# Designing a nanobody against a Thermonema DUF1573 protein

Target, a DUF1573 domain-containing protein from Thermonema: MRILLLAIGGLWGLLFHAKAQGRLVFSDSTYQLPHPLKKGQTAEVLLQCTNTGDAPVVIWQVQSSCYCVVSKKPTQAIAPGDSAYIQVSIQSEGLPTGPFRRHLLVISDAFPPEQLLCIEGVVEEKQ

Starting binder, a nanobody (VHH) of 122 residues: QVQLVETGGGLVQAGGSLRLSCAASGNTSGIILYGWYRQAPGKQRELVAAILNDGNDYYADSVQGRFTISRDNAKNAVYLQMNSLTPEDTAVYFCNAVKWDDDDGSKLDDYWGQGTQVTVSS

Folding the sequences together gives this model.
């Protein structure tokens, strides 16, 4: 796994300045569920990201803030210019009724290596 | 609520080795990852290596194959073994820890040590 570092000093500085670097850009830093989630239901969300850098990016891990939010990351590197998805399942049983907000930490070999995403929505009682 | 203290820096000749240690104390439960960063004068701080809570480790290209991150959970300690050092590795090295601040993950906390100087002479 590779992490590209900013240039330091002398001849090394020139080499680092020219080094390829991956960058992940997410379509939204906060994703709003389009519909309320009824207790007992699971919502499926695709979070799109694009590698806008000039080196491949590997997503190492996606950590969620609770067991009620489960994610599935791409396993292959994302080539420069390509897009990929993080699939997220949101289980209403682990969420309080009413508005909710939960976070995902995306950890990769891109710069910056740590990116925080937010998912928001509303849980409704069963009828 | 997490304190990090680095040790093991110093002066070493090119081609030599150093082992950095980071002692973690306080509320260390829930730490997602430990990282080693470095900062040379006039440069931005850069990630060198990271070890995640699942045991996977990751390295910057410039140190791949030369540096090894490891941890000892019983001692709450993280190590960076640095081999085949070059003058370009000269920097202040910082230990970093990242954790969720509460159960719903509304916040992330970063914790940093004060740093330890590594100087590699040619």
């Amino acid at each position: 796994m590779r992490i590209l570092l900013l240039a330091i000093g002398g001849l090394w500085g020139l080499l680092f300045h020219a080094k390829a670097q991956g960058r992940l850009v997410f379509s939204d830093s906060t994703y709003q569920l389009p519909h309320p989630l009824k207790k007992g239901q699971t919502a499926e969300v695709l979070l799109q990201c694009t590698n806008t850098g000039d080196a491949p990016v590997v997503i190492w891990q996606v950590q969620s803030s609770c067991y009620c939010v489960v994610s599935k990351k791409p396993t292959q590197a994302i080539a420069p210019g390509d897009s990929a998805y993080i699939q997220v399942s949101i289980q209403s049983e682990g969420l309080p009724t009413g508005p909710f907000r939960r976070h995902l930490l995306v950890i990769s070999d891109a710069f910056p290596p740590e990116q925080l995403l937010c998912i928001e929505g509303v849980v409704e009682e069963k009828q | 609520q997490v304190q990090l203290v680095e040790t093991g820096g110093g002066l070493v000749q090119a081609g030599g080795s150093l082992r950095l240690s980071c002692a973690a104390s306080g509320n260390t439960s829930g730490i997602i990852l430990y990282g080693w960063y470095r900062q040379a004068p006039g440069k931005q701080r850069e990630l060198v290596a990271a070890i995640l809570n699942d045991g996977n480790d990751y390295y910057a290209d410039s140190v791949q194959g030369r540096f090894t991150i490891s941890r000892d959970n019983a001692k709450n300690a993280v190590y960076l073994q640095m081999n085949s050092l070059t003058p370009e590795d000269t920097a202040v090295y910082f230990c970093n820890a990242v954790k969720w601040d509460d159960d719903d993950g509304s916040k992330l906390d970063d914790y940093w040590g004060q740093g330890t100087q590594v100087t590699v002479s040619s």

The site lay mostly on the target's strands, where the hydrophobic Trp60, Leu105, Ile107 and Leu116 mixed with the polar Gln61, Gln63, His103 and Glu114. Loop residues such as Ser65 and Pro113 completed it. Numbering is sequential along each chain and follows no antibody scheme.

In the starting binder, CDR1 placed Ile32 on target Leu105 and Leu33 on target Ile107. In CDR2, Leu52 lay against target Gln61 and Ile107, and Tyr58 against Trp60, while Asn53 and Asp54 hydrogen-bonded to target Gln63 and Gln61, respectively. CDR3 covered target His103, Leu105 and Leu116, and framework Leu47 met target Pro113.

All structures and effects on binding described here were computed, and none was tested by experiment. Each step mutated the current lead, meaning the best design up to that point.

1. L33V was computed to be negative for binding relative to the starting design. Binder Leu33 in CDR1 had rested on target Ile107, and with valine no reliable binding pose emerged. Valine is also hydrophobic but shorter, so it may have lacked the necessary reach. The mutation was dropped.

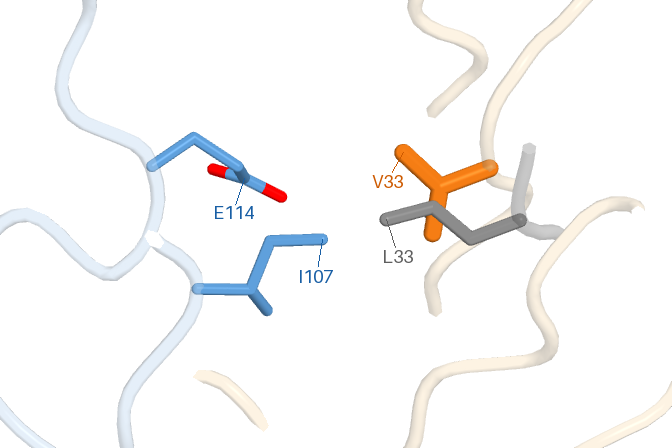
L33V beside target Ile107 and Glu114, with the old side chain in gray, the new one in orange and target residues in blue. Here and below, any dashes link polar atoms that lie close in one sampled model; the discussion ignores those that don't recur across predictions.

2. After Y59W, the binder was predicted to hold the target more loosely than the current lead did. Tyr59 in CDR2 had made no consistent target contact, yet the tryptophan variant could not be placed with confidence. The contacts did not explain this result. Tyrosine stayed.

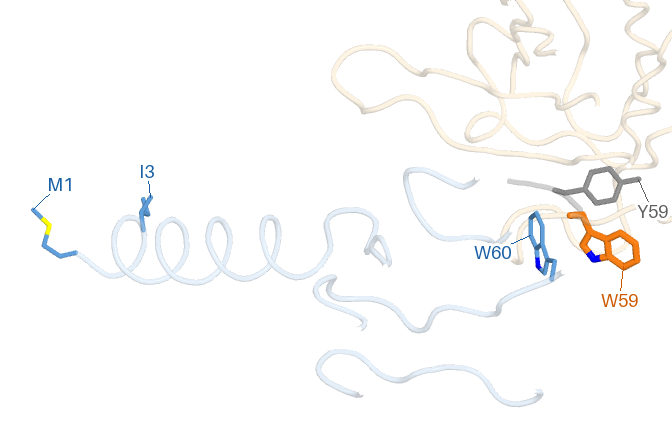
Y59W, shown with target Met1, Ile3 and Trp60.

3. G105R was predicted to be unfavorable for binding. The backbone of Gly105 in CDR3 had hydrogen-bonded to target His103, whereas the arginine variant had no dependable pose. Glycine permits backbone shapes that other residues disfavor, so a bulky replacement may have distorted the loop. The current lead was unchanged.

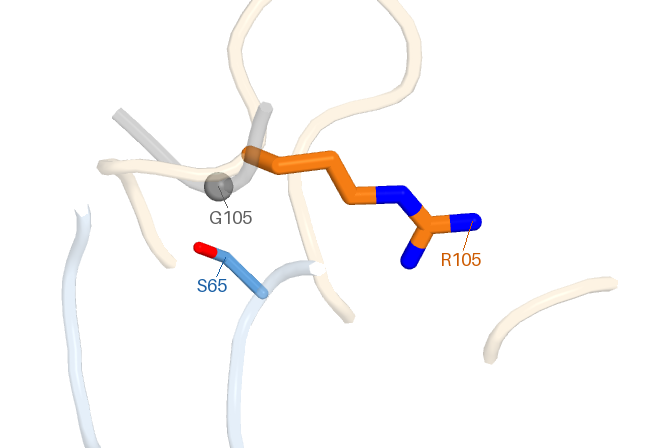
G105R laid onto the earlier design's pose, with target Ser65.

4. Against the current lead, S106R was computed as negative for binding. Ser106 in CDR3 had only grazed target His103, and with arginine the complex became uncertain. A long, positive side chain might have been unwelcome near target Arg101 and Arg102. Serine was retained.

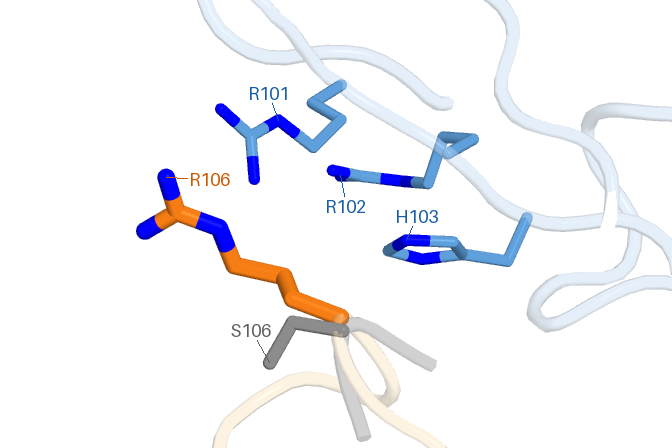
S106R, shown with target Arg101, Arg102 and His103.

5. After Y58G/S106D/L108P, the binder's modeled grip was looser than the current lead's. Binder Tyr58 had lain against target Trp60, Ser106 had brushed target His103, and Leu108 had covered target Leu105 and Leu116. The variant, which removed a ring, added a charge and constrained CDR3, had no convincing pose. This step could not apportion the loss, and the set was discarded.

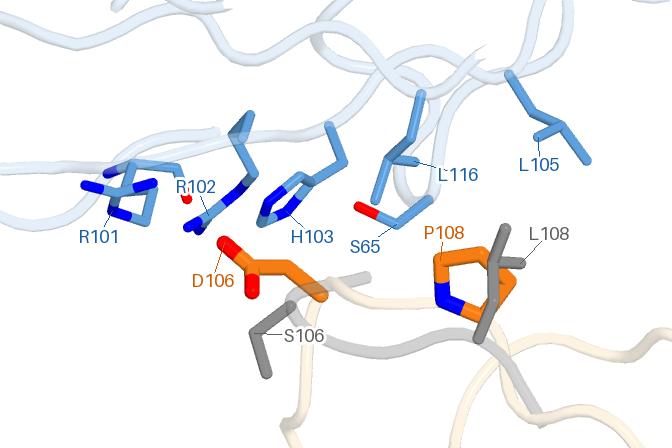
S106D/L108P, shown with target residues including Arg102, His103, Leu105 and Leu116.

6. L33P was expected to be unfavorable for binding. The packing of binder Leu33 on target Ile107 again gave way to an unresolved pose. Proline restricts the backbone and, like valine, reaches less far than leucine, so both results suggested that length mattered here. Leucine stayed.

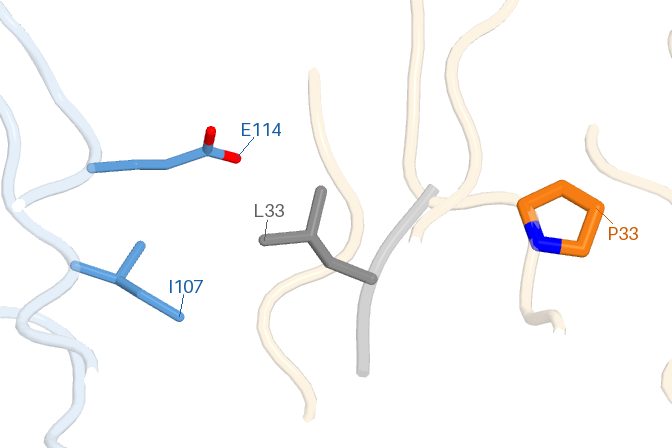
L33P laid onto the earlier design's pose, with target Ile107 and Glu114.

7. Computed against the current lead, L108V was flat for binding. Leu108 in CDR3 had contacted target Leu105 and Leu116, while valine kept only Leu105. This position apparently tolerated shortening better than binder position 33 did. With no gain, the mutation was not adopted.

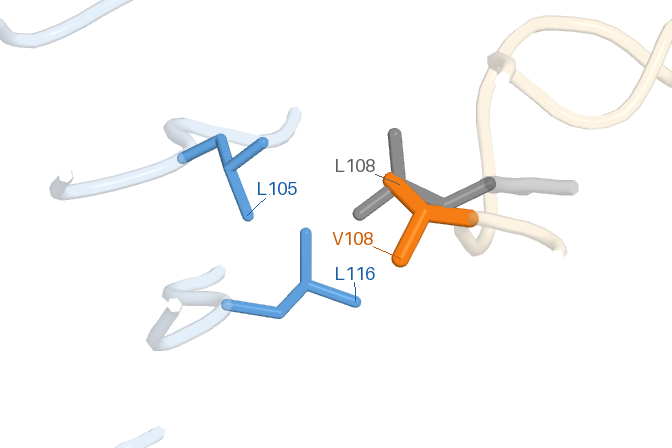
L108V, shown with target Leu105 and Leu116.

8. After Y58G alone, the binder was predicted to hold on more loosely than the current lead. Glycine removed the CDR2 ring that had packed against target Trp60, and no trustworthy pose remained. The aromatic contact probably mattered, and its loss could have been enough to explain step 5. Tyr58 was kept.

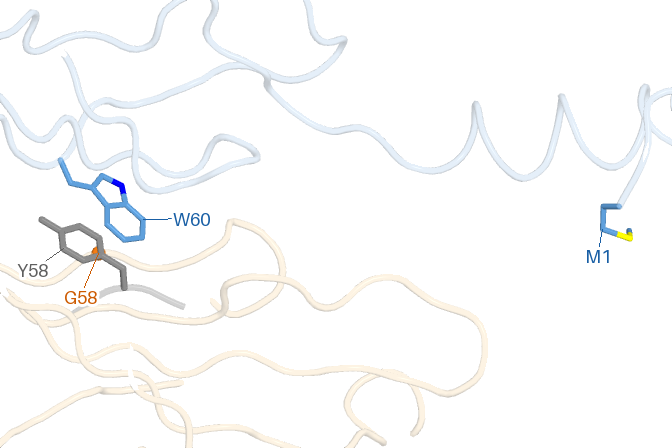
Y58G, shown with target Met1 and Trp60.

9. V98Q was modeled as unfavorable for binding. Val98 in CDR3 had made only glancing contact with target Glu114. Glutamine can in principle hydrogen-bond to glutamate, but the variant found no well-defined pose. The position may have preferred a nonpolar side chain. The starting design remained the current lead.

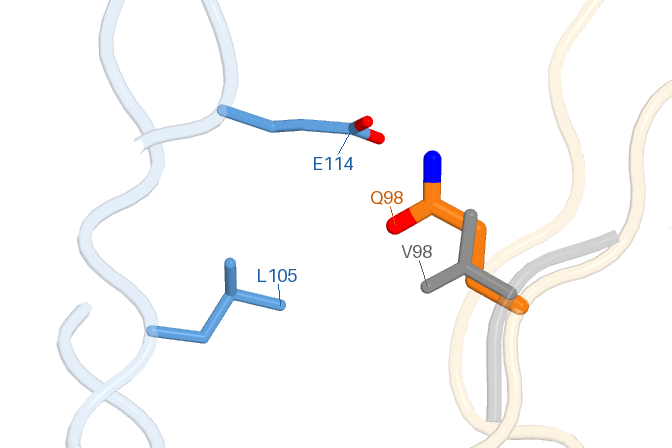
V98Q laid onto the earlier design's pose, with target Leu105 and Glu114.

10. I32V/L52F/W100F was computed to be strongly positive for binding versus the current lead. In CDR1, Ile32 had packed on target Leu105, whereas Val32 only skimmed it and Gln63. In CDR2, Phe52 kept leucine's contacts with target Gln61 and Ile107 and added Gln63. In CDR3, Phe100 kept tryptophan's contacts with target Ser65 and Leu105 but exchanged His103 and Leu116 for Gln63 and Ser64. Elsewhere, binder Gln44 reached target Phe111, binder Ala50 met target Trp60, and binder Tyr58 hydrogen-bonded to that tryptophan's backbone. Binder Asn53 lost its hydrogen bond to target Gln63. Such widespread changes suggested that the nanobody had settled into a better fit, though no single mutation could be credited. The variant became the current lead.

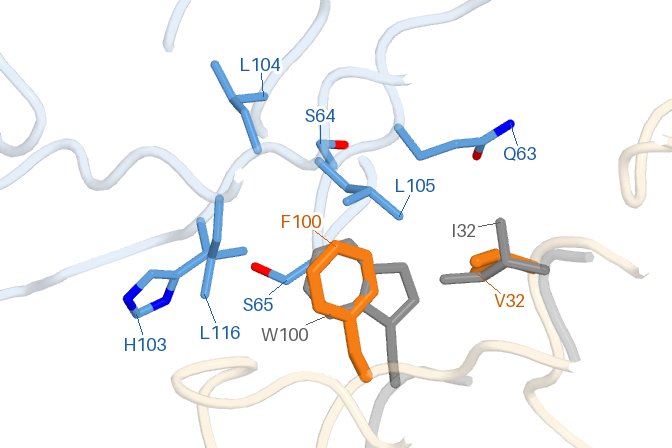
I32V/W100F, shown with target residues including Gln63, Ser64, Ser65 and Leu105.

11. After F100L, the binder was expected to hold the target far more loosely than the current lead did. Phe100 in CDR3 had spanned target Gln63, Ser64, Ser65 and Leu105, and leucine left no credible pose. Since both tryptophan and phenylalanine had packed here, the surface seemed to need a broad, flat ring as well as hydrophobicity. Phe100 stayed.

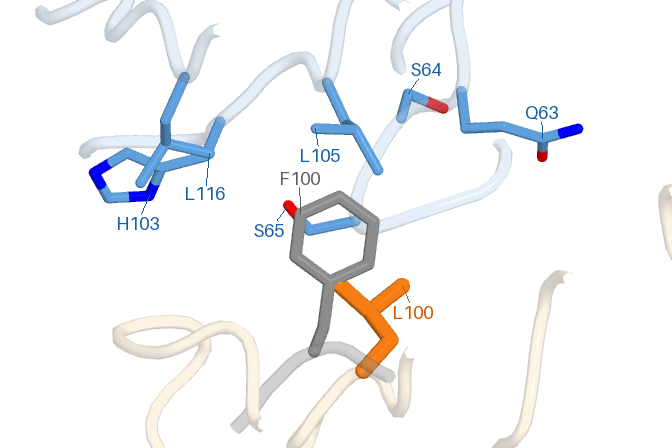
F100L laid onto the earlier design's pose, with target residues including Gln63, Ser64, Ser65 and Leu105.

12. V98W was predicted to be highly favorable for binding. Val98 in CDR3 had scarcely reached target Leu105 and Glu114, and tryptophan packed against both. Its large ring probably filled space that neither valine nor glutamine could. Binder Asp104 gained a backbone hydrogen bond to target Arg102, and binder Leu108 gained contact with target His103. Binder Asp110 also no longer sat close to target Glu114, which may have eased repulsion between their negative charges. Binder Phe100 lost contact with target Leu105, and binder Gly105 lost its backbone bond to target His103. This design became the current lead.

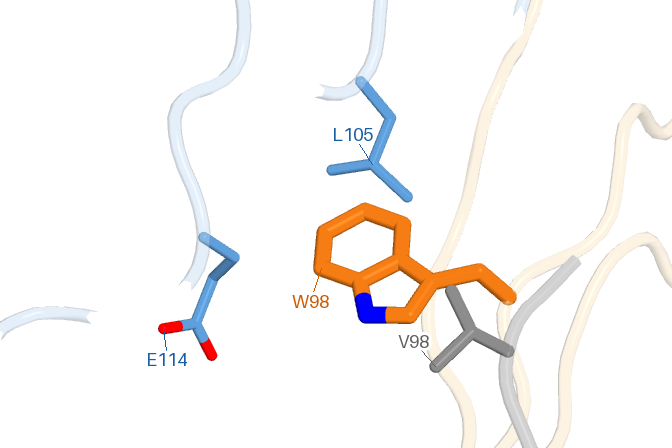
V98W, shown with target Leu105 and Glu114.

13. Relative to the current lead, K107P was computed as flat for binding. Lys107 in CDR3 had lightly touched target His103, and proline was similarly marginal against His103 and Leu116. The backbone bond from binder Asp104 to target Arg102 disappeared with little apparent net cost. Lysine was retained.

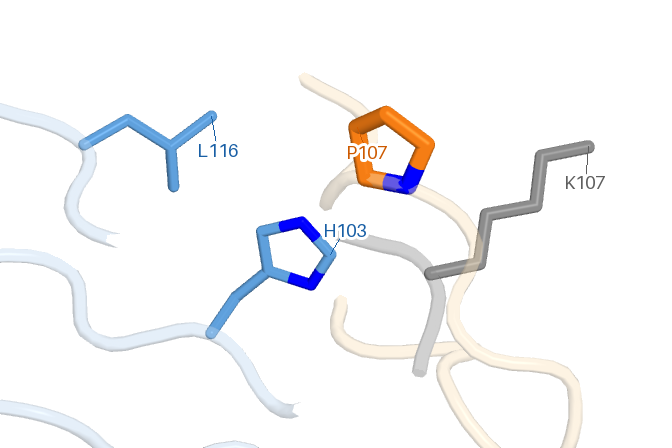
K107P, shown with target His103 and Leu116.

14. After D54H, the binder's predicted hold was much looser than the current lead's. Asp54 in CDR2 had hydrogen-bonded to target Gln61, whereas histidine did so through its backbone. Binder Tyr58 also lost a hydrogen bond to Gln61, and binder Val32 lost its packing on target Gln63. The compact carboxylate may have organized a polar network that the larger ring could not sustain. Asp54 stayed.

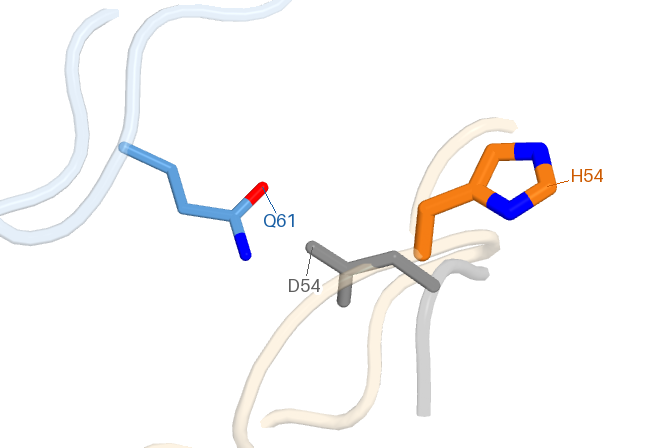
D54H, shown with target Gln61.

15. L108P was predicted to be favorable for binding. Leu108 in CDR3 had contacted target His103, Leu105 and Leu116, and proline kept His103 and Leu116. Binder Phe100 regained target Leu105. Binder Asp102 formed a hydrogen bond to target Ser65 and a backbone bond to target Arg102, replacing that of binder Asp104. Proline may have held CDR3 in a better-fitting shape. The same mutation had appeared in step 5, on another background, so a losing combination need not rule out its parts. Here it was carried forward.

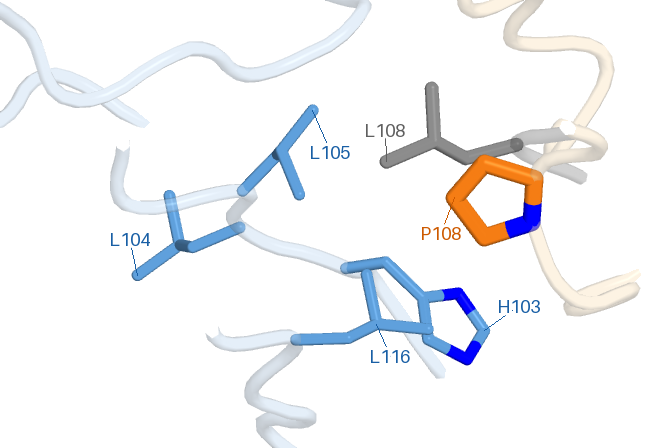
L108P, shown with target His103, Leu104, Leu105 and Leu116.

The best design overall carried I32V/L52F/V98W/W100F/L108P. Its interface was modeled with confidence, and it was predicted to bind far better than the starting nanobody.

Final sequence: QVQLVETGGGLVQAGGSLRLSCAASGNTSGIVLYGWYRQAPGKQRELVAAIFNDGNDYYADSVQGRFTISRDNAKNAVYLQMNSLTPEDTAVYFCNAWKFDDDDGSKPDDYWGQGTQVTVSS

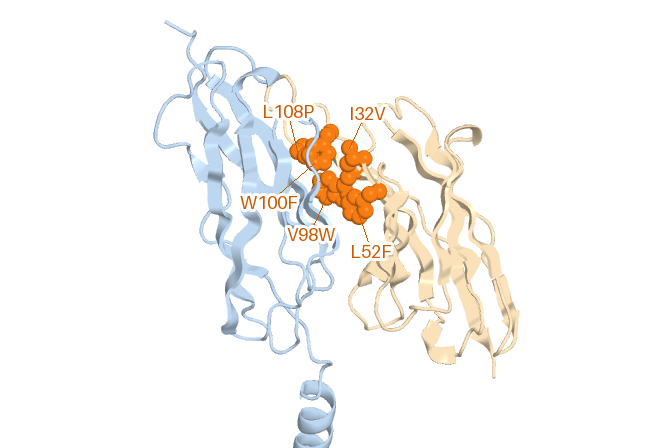
The whole final complex, with the target in pale blue, the binder in pale orange and side chains that differ from the start as orange spheres.

Against this target, the predictions favored aromatic binder residues across the site: Tyr58 on target Trp60, Trp98 on target Leu105 and Glu114, and Phe100 by target Ser64, Ser65 and Leu105. Binder Phe52, over target Gln61, Gln63 and Ile107, fitted this pattern but was never tested alone. They also favored leucine's reach at binder position 33 toward target Ile107, aspartate at 54 to hydrogen-bond with target Gln61, and, in the improved background, proline at 108 against target His103 and Leu116.

On the binder, the predictions argued against shortening Leu33, removing the rings at 58 or 100, and placing histidine at 54, tryptophan at 59, glutamine at 98 or arginine at 105 or 106.